# Side-chain swaps in an antibody against DksA

The antibody in this study covers a patch of the bacterial transcription factor DksA made of an acidic, cysteine-rich loop, the helices beside it and a short segment from nearer the N-terminus. The binder is an Fv, a pair of heavy-chain and light-chain variable domains.

DksA sequence: MSRASLSLLDLAGVKPYQMKKDEEYMNEEQILHFRKILNAWHEQIVEEASRTVAHMQDEVTNFPDPADRATQEEEFSLELRNRDRERKLMKKIEATLKKLDTDDFGYCDCCGEEIGIRRLEARPTADLCIDCKTLAEIREKQVAG

Starting antibody: VH: QVQLVQSGAEVKKPGASVKVSCKASGYNFTSAYLHWVRQAPGQGLEWIGKIRPNKSKTHFNQKFEDRATLTVDRSTSTVYMELSSLRSEDTAVYYCAKISPYALDYWGQGTTVTVSS VL: DIQMTQSPSSLSASVGDRVTITCRTSGNIDGWLAWYQQKPGKAPKLLIYNADTLADAVPSRFSGSGSGTDYTLTISSLQPEDFATYYCQHADKHTLTFGGGTKVEIK

Predicted structure:
Amino acid sequence: MSRASLSLLDLAGVKPYQMKKDEEYMNEEQILHFRKILNAWHEQIVEEASRTVAHMQDEVTNFPDPADRATQEEEFSLELRNRDRERKLMKKIEATLKKLDTDDFGYCDCCGEEIGIRRLEARPTADLCIDCKTLAEIREKQVAG
Amino acid sequence: QVQLVQSGAEVKKPGASVKVSCKASGYNFTSAYLHWVRQAPGQGLEWIGKIRPNKSKTHFNQKFEDRATLTVDRSTSTVYMELSSLRSEDTAVYYCAKISPYALDYWGQGTTVTVSS
Amino acid sequence: DIQMTQSPSSLSASVGDRVTITCRTSGNIDGWLAWYQQKPGKAPKLLIYNADTLADAVPSRFSGSGSGTDYTLTISSLQPEDFATYYCQHADKHTLTFGGGTKVEIK
């Protein structure tokens, strides 16, 4: 279990899921487990986005000097990129929450294989199994390289 | 070893239905999509739809959505494709195929369905 | 939905010839393309997946290349057993699409 997955579990107030013998994959208990994780994560991102806006507003009003403004503009450019990342993550969490309602959560979009409970606890928005993700990463490296 | 074995040839009248079986072995049947593809005489390959046996999740080519039905029997690891309201243009060889990362790597032997009056 | 256009629709070639078949897509598919060989009366056989990766037991005379919307299957030295129809294919999470096919005939 990664440190990131423990952080999400702690955020949601849940323990790592314990599979029972012969338990069906993505049954009601498992779906509830991941709904708690995704809801807690969504709420955190919404709150973090609100703090970013408030911080930017306070900083702009406190620095009328041109040299301080240049430093502040550099900091705001970084904060705007962070806000964009938060917005994209929030949309992905929302899409994943919809998957929980349609029997699509936890299965690879490519081949239909189980993604796995441990992997989903670390990355609840994962949409590919490890084999398909590996091929996607190889293709991305070939295009980028 | 992955193996897909299909039911035998069918001859049907227009307006009838046909149900083709595909028995799978050699992989985790319940968690992988099985696809159906057809090929009319002298024509190309045409995708019909797919089913993930776990929770019987289906997706269809829009062309077949209102006439095709996919079902599973987990106890026999068998998928069934039923096509209703048959027409002469439904005469084709019907294949089941297993997907692997975005490619159909194992195919059944094909089932010839002939629709004639 | 992604539309797939293969060209040519047919070609005649001699044993030993280099054969090139093209598949063009209506939108960027990022290399998620496969090639199949089909002989008369037989099921299709996977040749290439991920645009350029040979499937198991496929002879090295077959190769795939391309990116974006343009993809190519090449047979470097045509053999008697290579006379067949070839199909490209793309899939996303909901749908799967084949190209129209290219029939390779012996001259």

None of these antibodies was made or assayed, so every structure and binding effect is a prediction. Residues are numbered sequentially along each chain, not by an antibody numbering scheme. Each variant is built on the best design so far and compared with it. Because swaps come in groups, an outcome belongs to the whole group.

## Heavy-chain Y33→E / light-chain Y49→W/N50→Q

Changing CDR-H1, the light-chain framework and CDR-L2 together is predicted to be strongly deleterious, and the variant is dropped. Originally, heavy-chain Y33 lies against DksA C111 and G112, light-chain Y49 meets target L135, and light-chain N50 hydrogen-bonds to the backbone of target R139. The variant has no reliable binding pose, but trading a ring for a negative charge beside an acidic loop is a plausible liability.

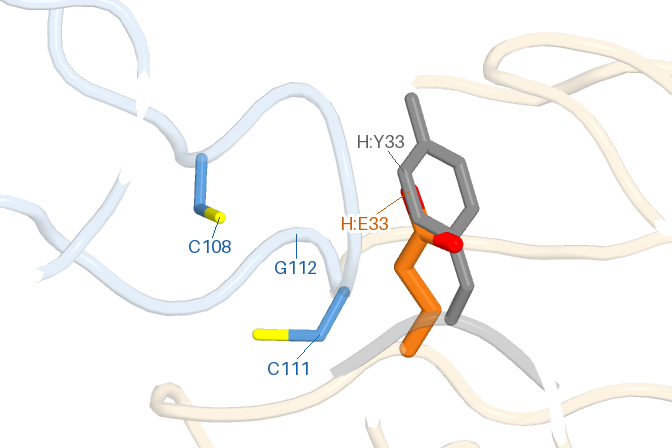
Heavy-chain Y33→E near DksA C108, C111 and G112, with the old side chain gray, the new one orange and target residues blue. Here and below, any dashes link polar atoms that lie close in one sampled model; only those that persist from model to model count as bonds in the text.

## Heavy-chain R52→Y / light-chain D52→P

With tyrosine in CDR-H2 and proline in CDR-L2, the variant underperforms badly in silico. Heavy-chain R52 normally hydrogen-bonds to the backbone of DksA D103 and rests against Y107 and G112, while light-chain D52 forms a salt bridge with target R139. No dependable pose emerges, perhaps because both swaps remove charges that complement the target.

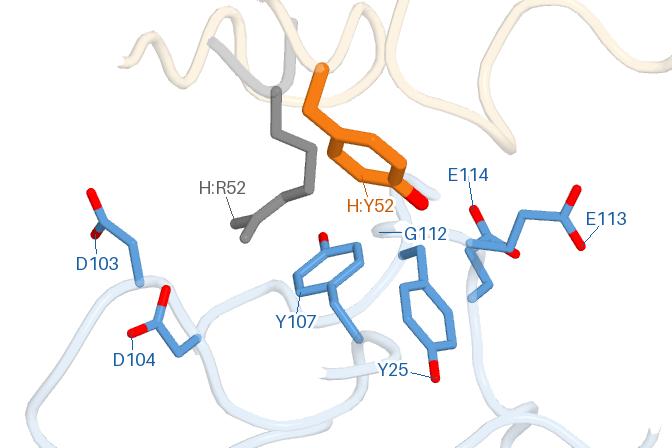
Heavy-chain R52→Y with DksA D103, Y107 and G112.

## Heavy-chain S31→H / light-chain G31→D

These CDR-H1 and CDR-L1 swaps are predicted to be neutral and are not kept. Histidine preserves serine's hydrogen bonds to the DksA E113 backbone and to E114. Aspartate forms a salt bridge with target R139, which glycine only grazed, but heavy-chain P101 and light-chain W32 lose contact with target L135. Gains and losses may cancel.

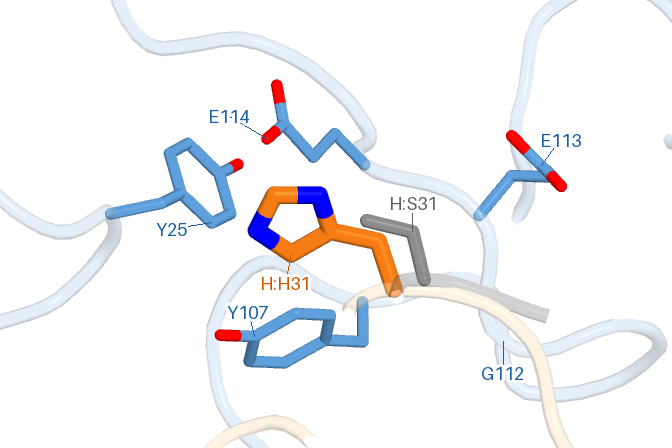
Heavy-chain S31→H beside DksA E113 and E114.

## Heavy-chain N54→L / light-chain G31→R

Leucine in CDR-H2 with arginine in CDR-L1 is predicted to bind far more weakly, and no trustworthy pose is found. Leucine cannot reproduce the hydrogen bond from heavy-chain N54 to DksA Y107, and the arginine puts a positive charge near target R139. Either could be responsible.

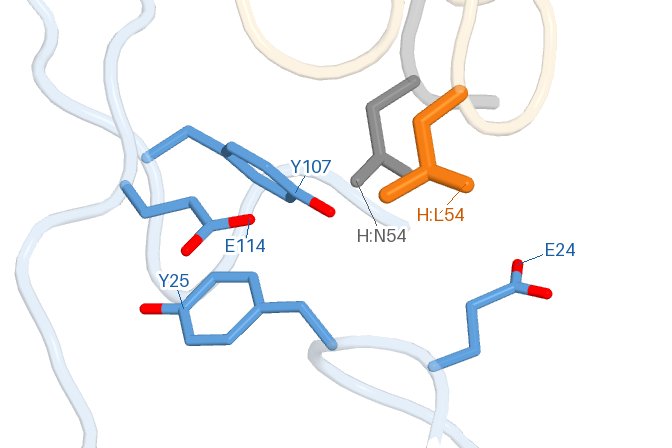
Heavy-chain N54→L near DksA Y25 and Y107.

## Heavy-chain S31→R/K57→R / light-chain D30→L

Two heavy-chain arginines and a CDR-L1 leucine leave predicted binding about the same, so the starting design stays. Heavy-chain R31 forms salt bridges with DksA E113 and E114. In CDR-H2, R57 keeps lysine's bridge to target D104, although neighboring K55 loses its bridge to target D103. Light-chain residue 30 only brushes target R139 in either form. Exposed salt bridges may add little, since water already solvates their charges well.

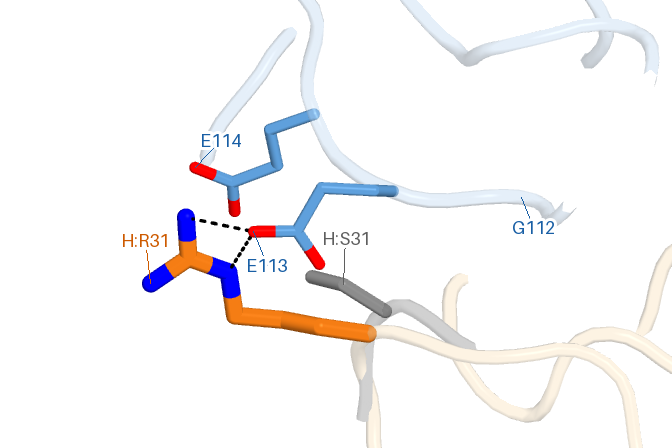
Heavy-chain S31→R with DksA G112, E113 and E114.

## Heavy-chain S31→F/P101→L

Placing larger hydrophobic residues in CDR-H1 and CDR-H3 is predicted to be highly deleterious, leaving the pose uncertain. Phenylalanine's side chain cannot hydrogen-bond to DksA E114 as serine does. Leucine replaces a proline that sits against target C132 and L135, and may fit that surface poorly.

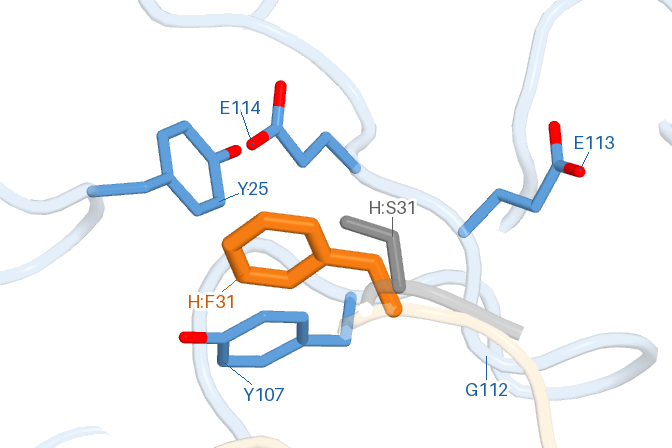
Heavy-chain S31→F near DksA E113 and E114.

## Heavy-chain K57→R/P101→Y

Arginine in CDR-H2 with tyrosine in CDR-H3 outperforms the starting design in silico, and both are carried forward. Tyrosine keeps proline's contacts with DksA C132 and L135 and extends to D131. Arginine retains the salt bridge to target D104, while the bridges from heavy-chain K55 to target D103 and heavy-chain R74 to target E24 disappear. Broader coverage of the helix by the ring is a likely benefit, though neither swap is tried alone.

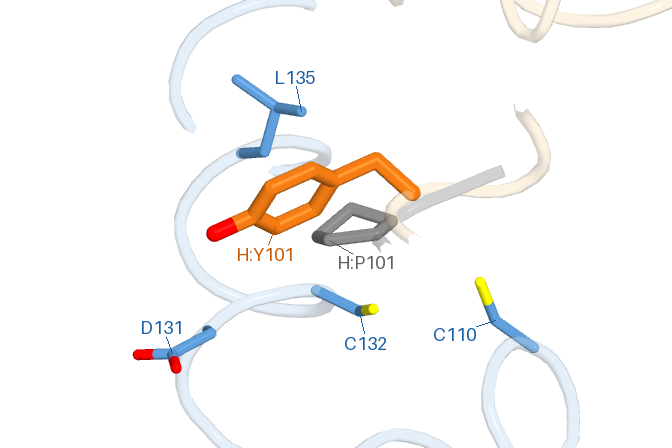
Heavy-chain P101→Y with DksA D131, C132 and L135.

## Light-chain G31→D/K93→G

Aspartate in CDR-L1 with glycine in CDR-L3 is predicted to bind more weakly and is set aside. In the best design so far, light-chain K93 lies along DksA D104 and D109 and forms a salt bridge with D104, though it is close to the like charge of target K99. Glycine gives up nearly all that contact. The aspartate again pairs with target R139, apparently without making up the loss.

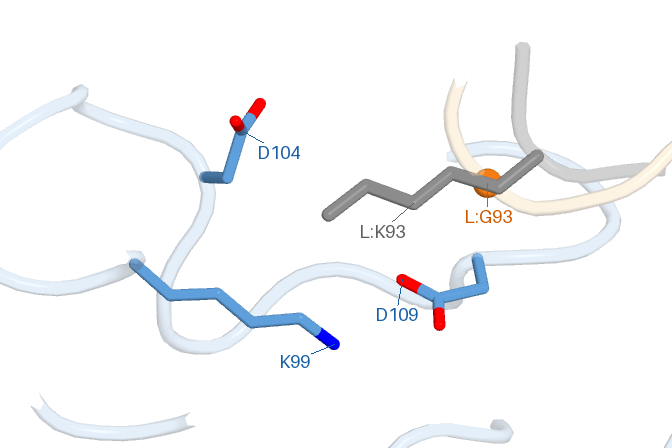
Light-chain K93→G near DksA K99, D104 and D109.

## Heavy-chain R52→Y/K55→D

This double swap in CDR-H2 underperforms by a wide margin in silico and yields no credible pose. Besides removing R52, it replaces a lysine that hydrogen-bonds to the DksA M26 backbone and leans on D103. An aspartate there would probably be repelled by that acidic neighbor.

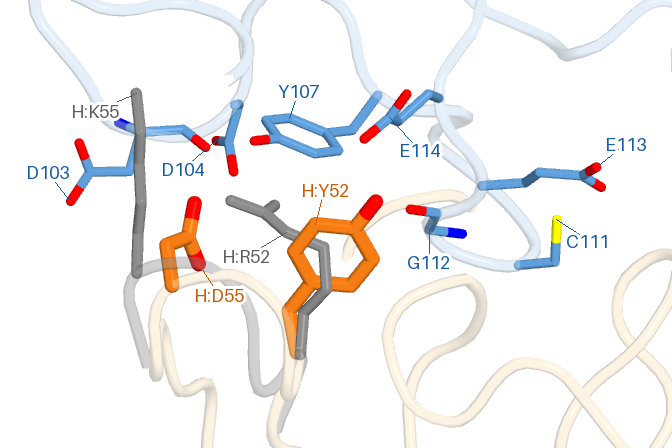
Heavy-chain R52→Y/K55→D laid onto the earlier design's pose, with DksA D103, D104 and Y107.

## Light-chain T53→V/K93→L

Valine in CDR-L2 with leucine in CDR-L3 is predicted to be beneficial, giving a new best design so far. Unlike glycine, leucine maintains contact with DksA D104 and D109, and it removes the positive charge near target K99. The lysine's salt bridge goes, but heavy-chain H59 now hydrogen-bonds to target D104. Valine lightly touches target L135, where threonine made no steady contact. Together with the glycine variant, this suggests that bulk matters more than charge at light-chain position 93.

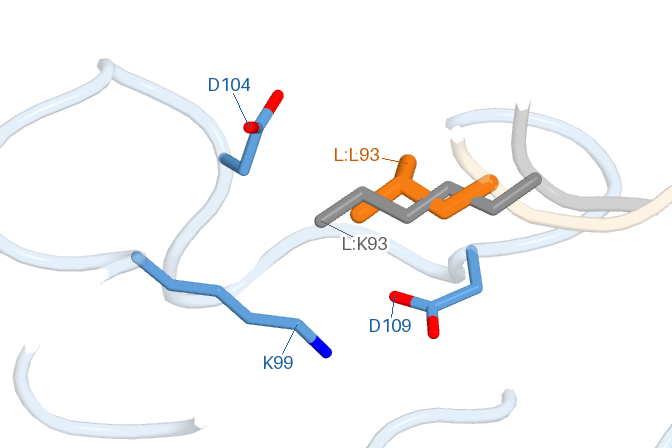
Light-chain K93→L with DksA K99, D104 and D109.

## Heavy-chain R52→N/Y101→N

With asparagine at both sites, the variant is predicted to bind much more weakly and cannot be placed reliably. This short, neutral side chain probably matches neither the arginine's reach to DksA D103 nor the tyrosine's coverage of D131, C132 and L135.

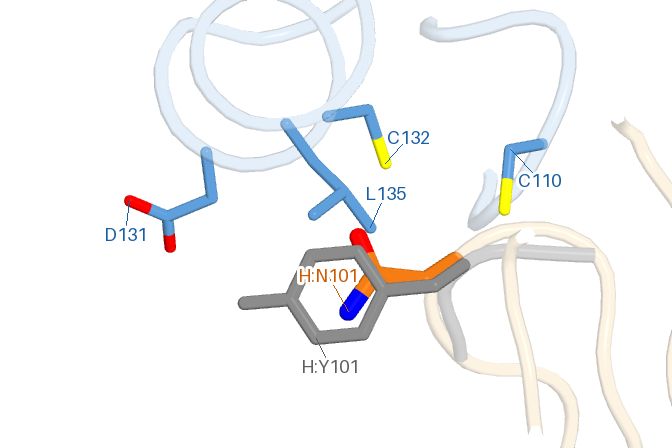
Heavy-chain Y101→N laid onto the earlier design's pose, with DksA D131, C132 and L135.

## Heavy-chain Y33→K/Y102→L

Replacing these two tyrosines is predicted to be severely deleterious, with no convincing pose. Y33 covers DksA C111 and G112, and Y102 in CDR-H3 covers target D109, C110 and L128. Variants with either charge at heavy-chain position 33 have now fared poorly, which hints that the ring's shape matters, although other swaps accompany both.

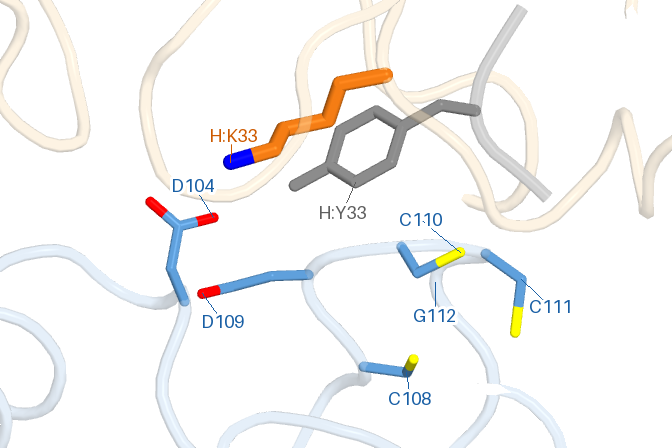
Heavy-chain Y33→K beside DksA C110, C111 and G112.

## Heavy-chain K55→V / light-chain D52→Y

Exchanging these charged residues for valine and tyrosine underperforms in silico. Valine loses lysine's contacts with DksA M26 and D103 and only skims Y107. Tyrosine lies against target R139 and Q142 but cannot form aspartate's salt bridge. The added packing seems not to repay the lost polar interactions.

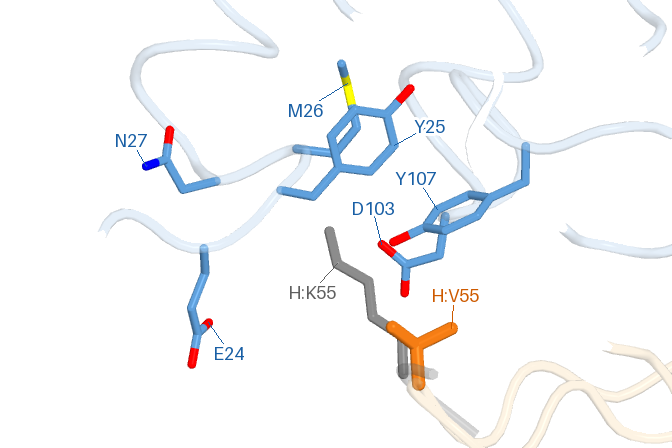
Heavy-chain K55→V near DksA M26, D103 and Y107.

## Heavy-chain S31→N/S100→Q / light-chain T95→S

This trio of polar swaps is predicted to bind more tightly, and all three are kept. In the best design so far, heavy-chain S31 makes only a backbone hydrogen bond to DksA E113. Asparagine keeps it, settles against E113 and hydrogen-bonds to target E114. Heavy-chain residue 100 in CDR-H3 still just grazes target C110, and light-chain residue 95 in CDR-L3 still makes no steady contact. Asparagine offers the most visible explanation, but its effect is not isolated.

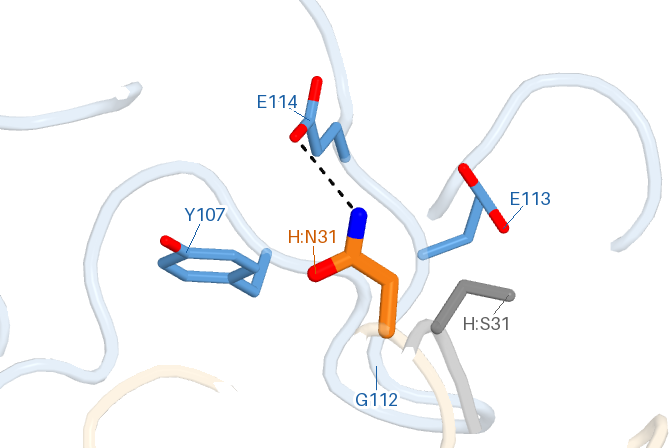
Heavy-chain S31→N with DksA E113 and E114.

## Heavy-chain N28→T/I99→L

These conservative swaps in CDR-H1 and CDR-H3 are predicted to be strongly deleterious. Threonine loses asparagine's faint contact with DksA E113, while leucine, like isoleucine, only brushes target C110 and C111. Heavy-chain N31 and H59 lose their hydrogen bonds to target E114 and D104, respectively, yet heavy-chain R52 and Y101 gain interactions. The contacts do not explain so large a drop.

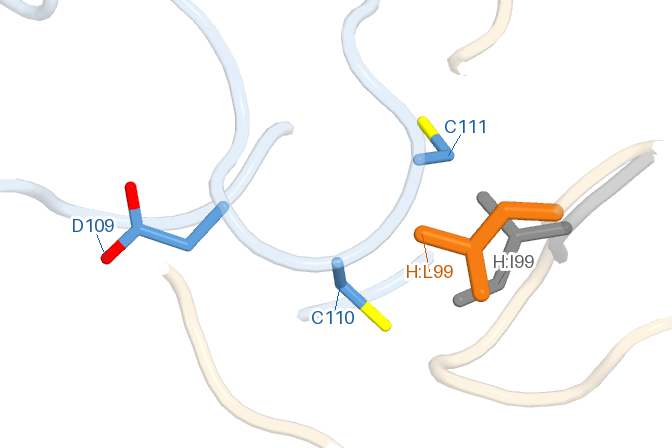
Heavy-chain I99→L beside DksA D109, C110 and C111.

## Heavy-chain Y101→I / light-chain G31→D

Isoleucine in CDR-H3 with aspartate in CDR-L1 underperforms the best design so far in silico. Isoleucine still meets DksA C132 and L135 but no longer reaches D131, and light-chain W32 loses contact with target L135. This time the aspartate makes no steady target contact. Reduced coverage of the helix is a plausible cause.

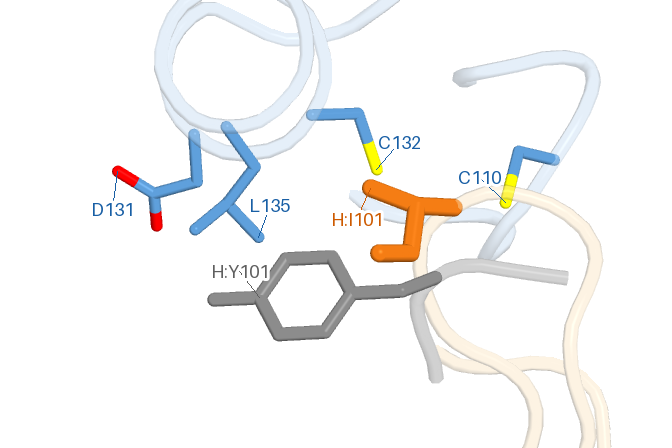
Heavy-chain Y101→I with DksA D131, C132 and L135.

## Heavy-chain Q100→E / light-chain H94→Y

These CDR-H3 and CDR-L3 swaps are predicted to be neutral and are not adopted. Glutamate, like glutamine, has only marginal contact with DksA C110, and neither residue at light-chain position 94 steadily engages the target. Such peripheral placement may explain the tolerance.

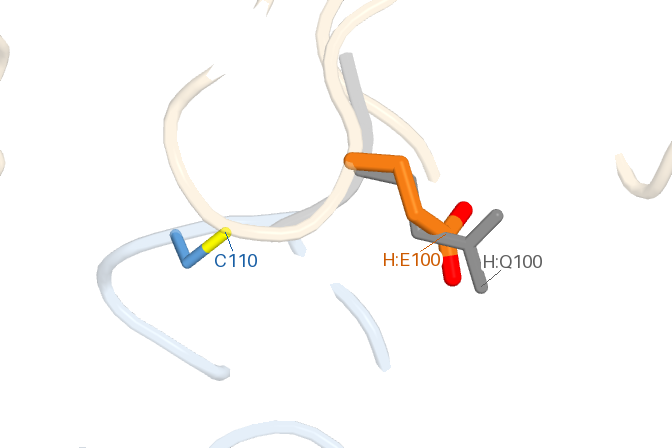
Heavy-chain Q100→E near DksA C110.

## The resulting design

The best design overall carries heavy-chain S31→N/K57→R/S100→Q/P101→Y and light-chain T53→V/K93→L/T95→S. It far outperforms the starting antibody in silico, and its interface is modelled with confidence.

Final antibody: VH: QVQLVQSGAEVKKPGASVKVSCKASGYNFTNAYLHWVRQAPGQGLEWIGKIRPNKSRTHFNQKFEDRATLTVDRSTSTVYMELSSLRSEDTAVYYCAKIQYYALDYWGQGTTVTVSS VL: DIQMTQSPSSLSASVGDRVTITCRTSGNIDGWLAWYQQKPGKAPKLLIYNADVLADAVPSRFSGSGSGTDYTLTISSLQPEDFATYYCQHADLHSLTFGGGTKVEIK

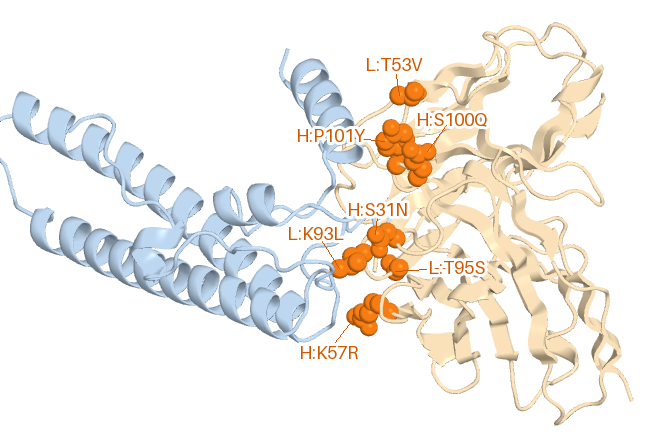
The whole final complex, with DksA pale blue, the antibody pale orange and side chains that differ from the start as orange spheres.

## What DksA wants from a binder

The predictions favor aromatic residues over the cysteine-rich loop and its neighboring helix. Heavy-chain Y33 and Y102 cover the loop, while heavy-chain Y101 and light-chain W32 and Y49 meet the helix around target L135.

Near target D103 and D104, they favor long, basic side chains at heavy-chain positions 52, 55 and 57. Hydrogen-bonding residues suit heavy-chain positions 54 and 31, facing target Y107 and E114, respectively. On the light chain, the preferred design has aspartate at 52 opposite target R139 and an uncharged, space-filling leucine at 93.

The predictions argue against replacing the interface tyrosines, stripping positive charge from CDR-H2 or shrinking light-chain residue 93 to glycine. Even conservative changes at heavy-chain positions 28 and 99 call for caution. Extra salt bridges from position 31 of either chain bring no predicted gain in the combinations tried. Since every swap has companions, these are inferred preferences, pointing to close shape fit supported by the existing charge pairs.